A helical minibinder for a Treponema DnaA ATPase domain

The site on this DnaA ATPase domain-containing protein, from an unclassified Treponema, poses a problem of mixed chemistry. Nonpolar side chains and exposed backbone lie among acidic and basic groups, so a binder has to cover greasy surface while leaving the polar groups nearby with partners or water. All structures and binding outcomes here are computational estimates, and none has been measured.

The target sequence is: MKDCTFYKDFTFENFKPSNNEIAYDTALKFAQNPQNERFCPILFYGQTGSGKTHLINAIGNYIQSSYSEVKIFYMTTESLMNEFTDSLREQTFDNFRKKYRSLDVLLLDDIQFLEKTKNLQEEILYIFDEIHRNVGQLVFTSDRPIQDFDFIDNRLMTRLLGCCCVEVK

The starting binder, of 65 residues, is: MLTEEERNYLENLEASRKKLEERLRKIVEDGDSSEETLEDEAYGVEAFQRNVVQTYEELREKLKR

The binder's first helix runs past the target's I22, Y45 and C165, and its second passes the target's R159, C40 and R38. Each candidate carries substitutions in the binder and is compared with the reference, the best design up to that point.

The first candidate combines E5→Y and D40→E, and it is predicted to bind less strongly than the starting design. In the first helix, E5 hydrogen-bonds to the backbone of the target's E21 and I22, while in the second, D40 forms a salt bridge with the target's R159. The candidate cannot be placed reliably on the target, so its contacts are unknown and neither substitution can be singled out.

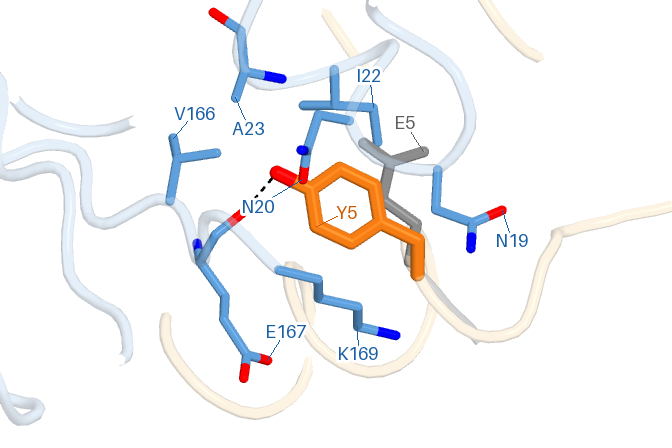
E5→Y near the target's N20, I22 and K169, with the old side chain gray, the new one orange and target residues blue. Throughout, dashed lines are the polar contacts of just the one model drawn; a bond that most other predictions lack is treated as absent in the text.

With A47→L, in the second helix, the predicted affinity rises. Alanine only grazes the target's G162, whereas leucine rests against G162, F128 and R159. The larger nonpolar side chain probably fills space beside the phenyl ring and the arginine's hydrocarbon stem. The binder's R50 also gains contacts with the target's E37 backbone and C40. This candidate becomes the reference.

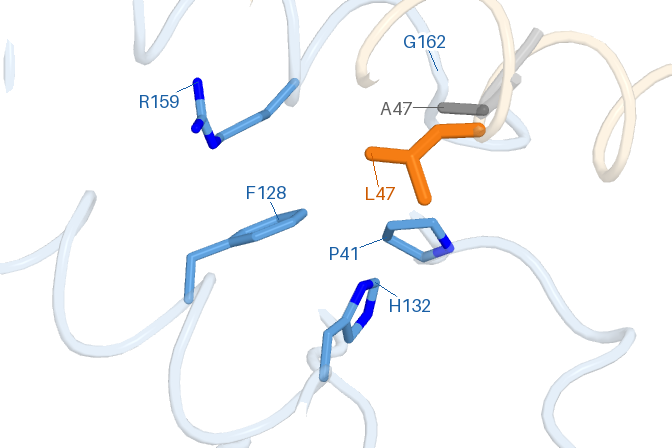
A47→L among the target's F128, R159 and G162.

Binding-wise, the candidate with E6→Y and Y9→M in the first helix is essentially unchanged in the model. Y9 lies across the target's I22, C164 and V166, and methionine retains only I22. Meanwhile the new tyrosine at position 6 settles against I22, which glutamate hardly reaches. The gain may offset the loss, and the reference stays.

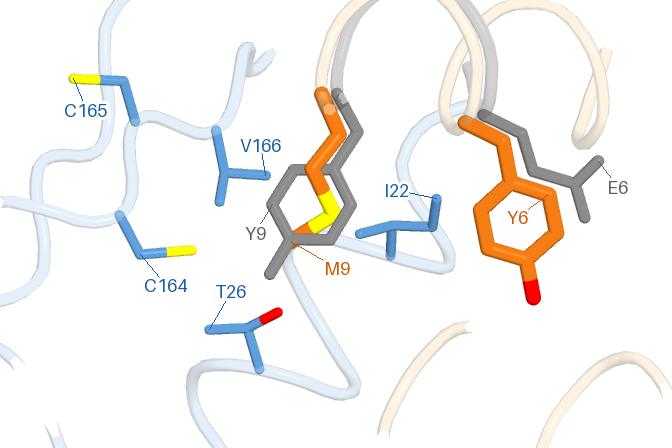
Y9→M and E6→Y beside the target's I22, C164 and V166.

For this binder, E58→Q with E61→A is predicted to be binding-neutral. Both glutamates, late in the second helix, form salt bridges with the target's K29, but E58 also sits near the target's acidic D25. Glutamine makes only glancing contact and alanine has no lasting partner. Relief of repulsion may balance the lost attraction. Neither substitution is kept.

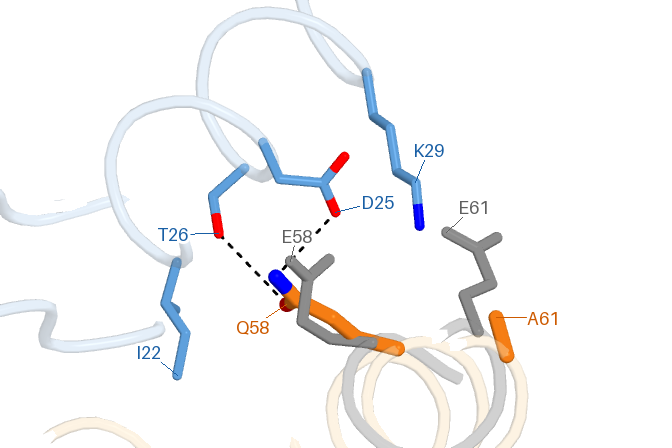
E58→Q and E61→A near the target's D25 and K29.

If the binder is given L47→K and E58→R, it is expected to bind much worse. The first puts a positive charge where leucine meets the target's F128 and R159, and the second reverses the charge facing the target's K29. Either could be repulsive, but no dependable bound structure emerges to show what happens.

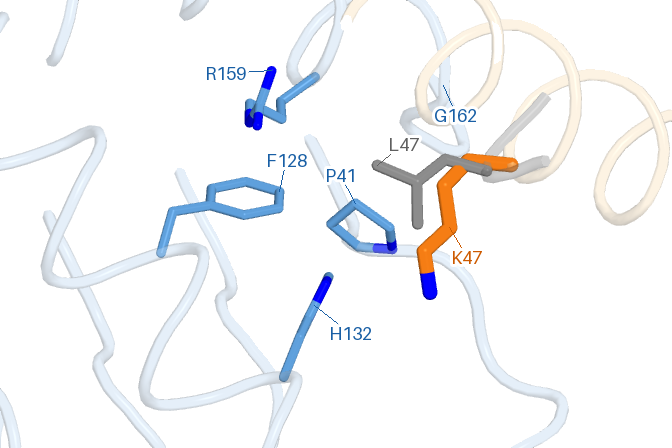
L47→K beside the target's F128, R159 and G162.

The candidate with R50→N and E61→D is predicted to gain affinity. In the second helix, R50 stretches along the target's loop from E37 to C40. Asparagine keeps the contact with R38 and the hydrogen bond to the F39 backbone, without bringing a positive charge near R38. D61 preserves the salt bridge to the target's K29. Elsewhere, the binder's D40 gains a hydrogen bond to the target's T158, and L47 reaches the target's F39. The credit cannot be divided, and both substitutions enter the reference.

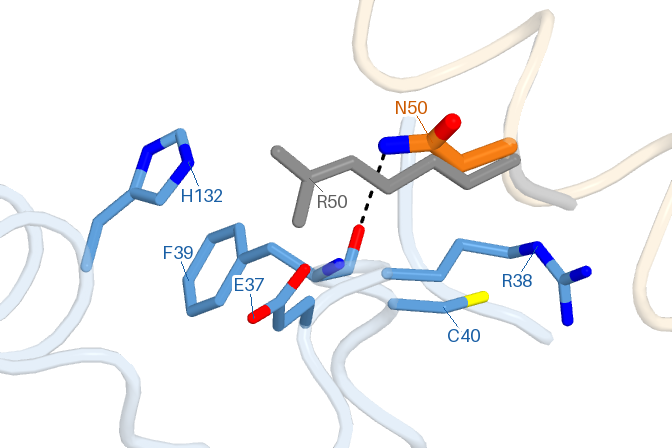
R50→N along the target's E37, R38, F39 and C40.

The next candidate, E5→M with E57→D, seems from the prediction to bind far less strongly than the reference. Methionine touches the target's I22 and K169, but it lacks the carboxylate that can accept hydrogen bonds from the E21 and I22 backbone. In the second helix, D57 keeps the salt bridge to the target's R38. Position 5 is therefore the likelier cause, although the pair does not isolate it.

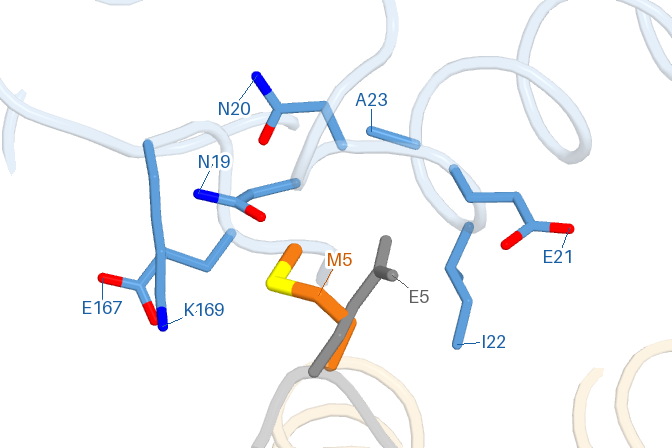
E5→M near the target's E21, I22 and K169.

With L47→H, the computed affinity falls sharply. Histidine still meets the target's F39 and F128 but loses R159, and the binder's D40 lets go of the target's T158. A flat, polar ring probably suits this largely nonpolar spot less well than leucine, which stays.

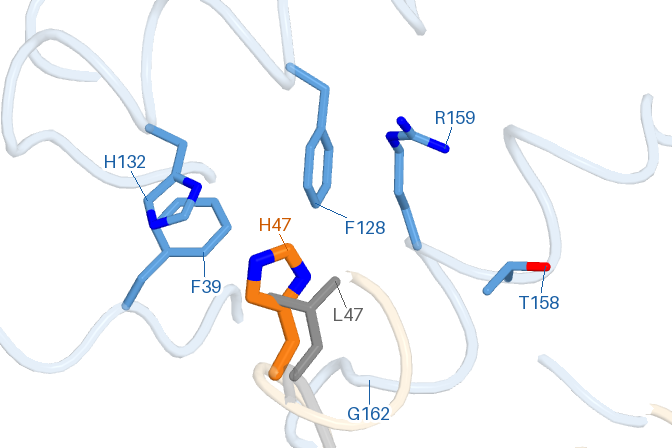
L47→H among the target's F39, F128 and R159.

In terms of predicted binding, the N12→Q candidate is unchanged. In the first helix, N12 hydrogen-bonds to the target's Y45 and the backbone of C165. The longer glutamine keeps Y45 and reaches Q147 and P145, but gives up the backbone bond. This looks like an even trade, and asparagine is retained.

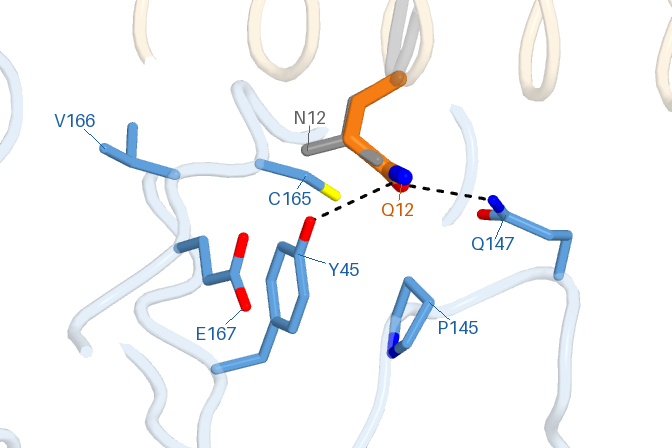
N12→Q beside the target's Y45, P145, Q147 and C165.

Together, N50→Y and E57→Q greatly hinder binding in the model. Tyrosine lies against the target's R38 and C40 but loses asparagine's hydrogen bond to the F39 backbone. Glutamine, being neutral, cannot maintain the salt bridge to R38 and only brushes it. Both substitutions weaken polar links to the same target loop, so either may be responsible.

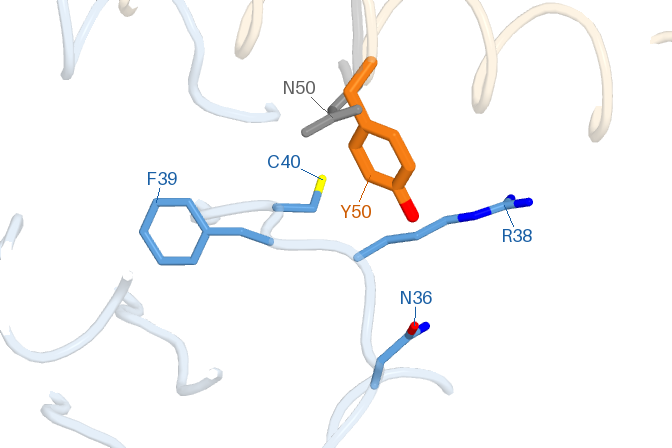
N50→Y beside the target's R38, F39 and C40.

Given E5→H alone, the binder is expected to bind much worse. Histidine stays against the target's I22 and finds the backbone of N19, but the hydrogen bonds to the E21 and I22 backbone disappear. Those bonds apparently outweigh the cost of holding a glutamate near the target's negatively charged E21.

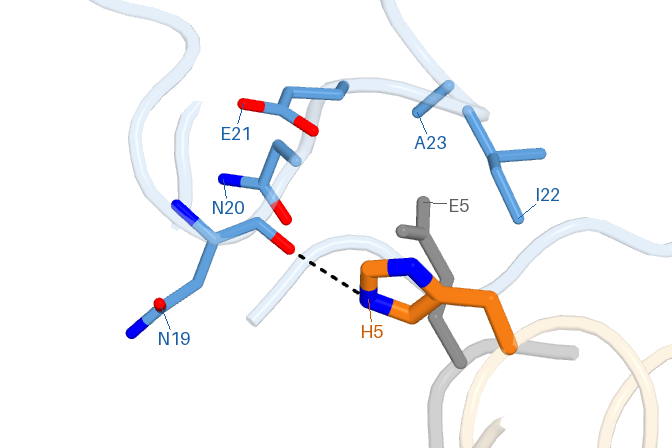
E5→H near the target's N19, E21 and I22.

The E6→R candidate is predicted to lose a great deal of affinity. Glutamate and arginine both merely skim the target's I22, so the local contacts do not explain the result. Farther away, the binder's D40 loses its hold on the target's T158, and V53 parts from the target's R38, which may reflect a shift of the whole binder.

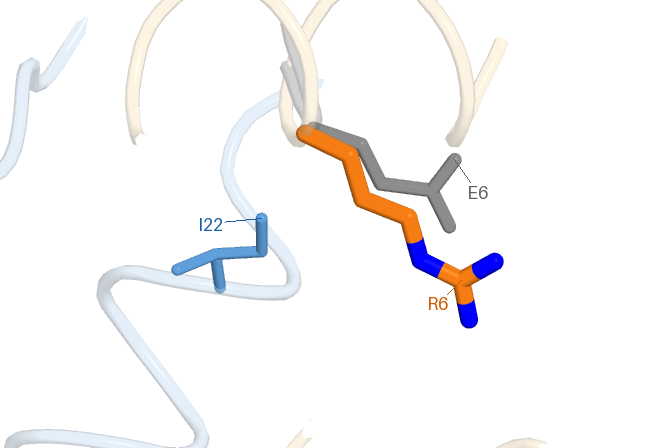
E6→R beside the target's I22.

It seems from the model that the K62→R candidate binds more strongly than the reference. At the end of the second helix, both lysine and arginine form a salt bridge with the target's E21 and lean against I22. The partners are the same, so they offer no explanation, though the broader guanidinium group may pair better with the carboxylate. R62 is carried forward.

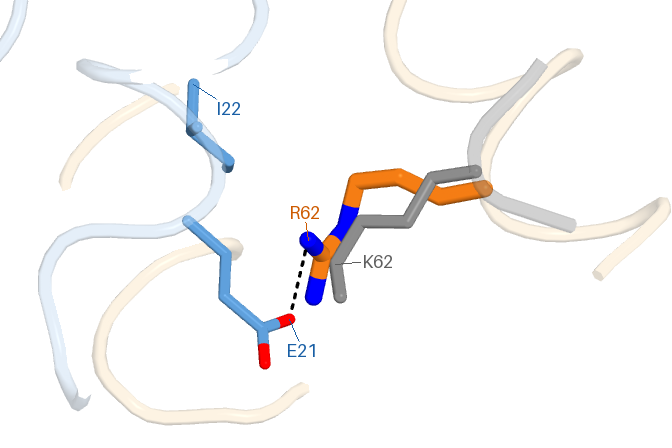
K62→R beside the target's E21 and I22.

With Q54→F, in the second helix, the modelled affinity drops. Glutamine lies against the target's C40 and C164, and phenylalanine keeps both while adding T26. The added contact evidently does not pay. The rigid ring may fit awkwardly, or cover polar groups that it cannot satisfy.

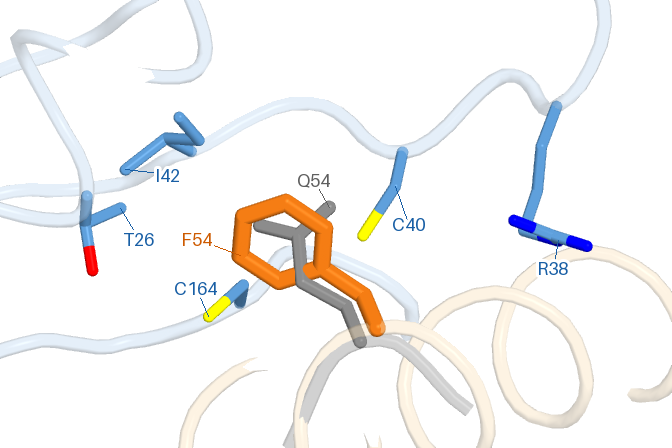
Q54→F among the target's T26, C40 and C164.

For the candidate with N12→Q and N50→K, predicted binding is impaired. Q12 again trades the target's C165 backbone for Q147 and P145. Lysine leaves the target's R38 and the F39 backbone for C40 and the E37 backbone. Since N12→Q alone is neutral on an earlier reference, the long, positive side chain at position 50 is the likelier cause.

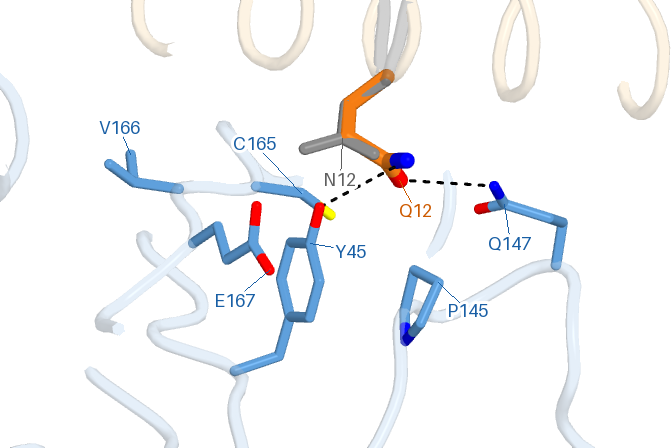
N12→Q near the target's Y45, Q147 and C165.

For this binder, E6→D with Y9→Q is computed to hinder binding severely. Aspartate, like glutamate, has little contact with the target's I22. Glutamine keeps I22 and adds a hydrogen bond to the target's C165 backbone, but gives up the tyrosine's contacts with C164 and V166. The salt bridge from the binder's E4 to the target's K169 also goes, as does the bond from D40 to the target's T158.

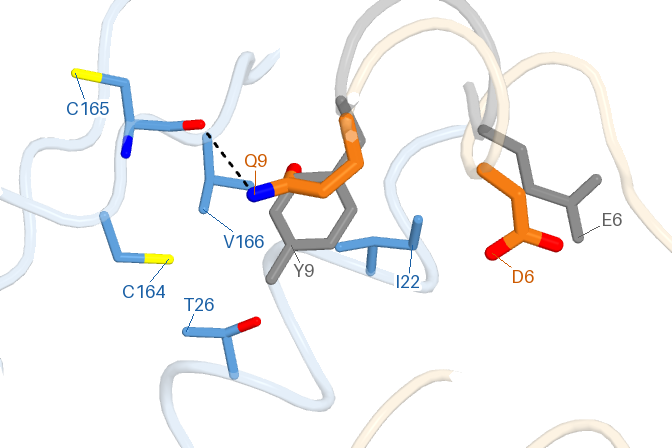
Y9→Q and E6→D near the target's I22, C165 and V166.

If the binder is given only Y9→Q, it is expected to bind worse. The new bond to the target's C165 backbone apparently does not make up for the nonpolar surface left uncovered, and the binder's E5 loses its bond to the target's I22 backbone. The drop is smaller than in the previous candidate, suggesting that E6→D has a cost of its own.

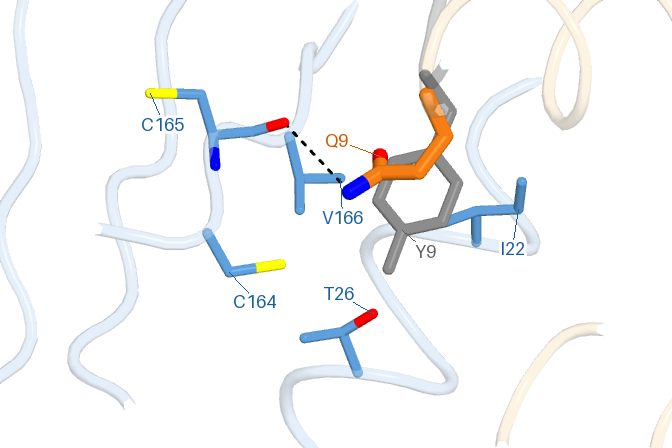
Y9→Q beside the target's I22, C164, C165 and V166.

The candidate with N8→K and Y9→Q is predicted to lose affinity. In the first helix, N8 hydrogen-bonds to the target's E167. Lysine might seem a natural partner for that acid, yet it only grazes E167 and Y45. Q9 again lacks the target's C164 and V166, and the outcome resembles that of Y9→Q alone, so lysine offers no evident rescue.

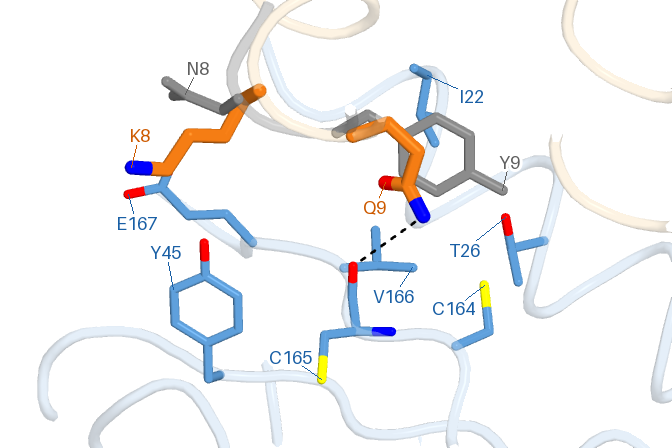
Y9→Q and N8→K near the target's I22, Y45, V166 and E167.

The candidate with E6→D and D61→P appears in the prediction to bind far less strongly than the reference. D6 remains at the fringe of the target's I22. Proline removes the salt bridge to the target's K29 and may distort the end of the second helix. The binder's E4 and R65 also lose their salt bridges, to the target's K169 and D25. Either substitution could contribute.

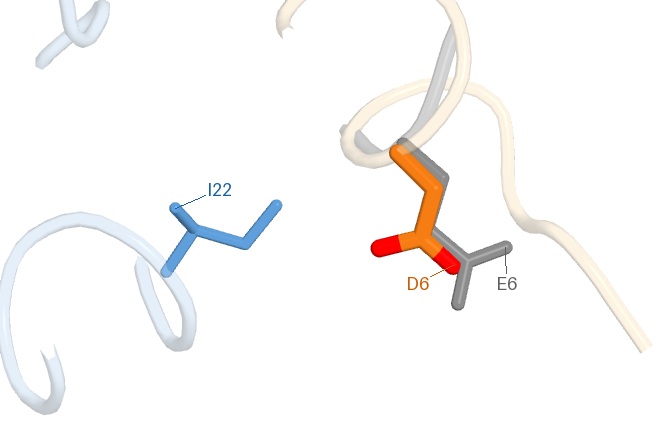
E6→D beside the target's I22.

The best design overall is the K62→R candidate, which also carries A47→L, R50→N and E61→D. It is predicted to bind far more strongly than the starting design, with a confidently modelled interface.

Its sequence is: MLTEEERNYLENLEASRKKLEERLRKIVEDGDSSEETLEDEAYGVELFQNNVVQTYEELRDRLKR

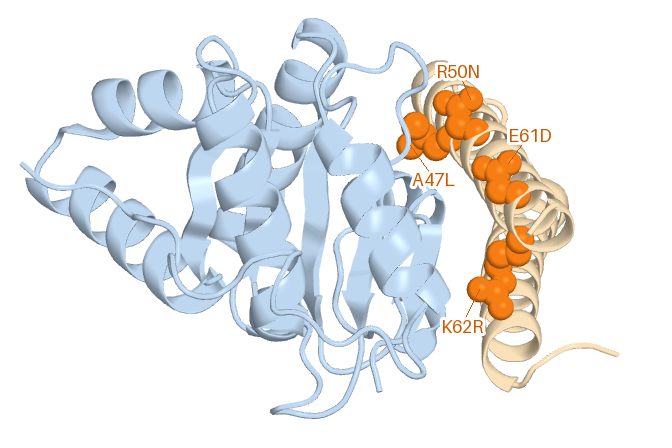
The final complex, with the target pale blue, the binder pale orange and side chains that differ from the start as orange spheres.

The predictions favor a binder that covers this target's nonpolar patches and pairs with its exposed backbone. Binder position 47 does best with leucine, an aliphatic side chain against the target's F39, F128 and R159. Position 9 suits tyrosine across the target's I22, C164 and V166, although methionine is tolerated alongside a tyrosine at position 6. Position 5 favors glutamate for the backbone of the target's E21 and I22, and position 12 accepts either amide beside the target's Y45. Position 50 appears to prefer a short, neutral asparagine at the target's F39 backbone, though it is only tested in pairs.

Among charged residues, arginine is favored over lysine at binder position 62, facing the target's E21. The best design also sets acids at 40, 57 and 61 against the target's R159, R38 and K29, but their separate contributions are unresolved. The predictions argue against histidine at 5 or 47, glutamine at 9, phenylalanine at 54 and arginine at 6, and less certainly against aspartate at 6, bulky residues at 50 and proline at 61. An added contact does not guarantee a predicted gain, and even a residue at the edge of the interface can be costly to change.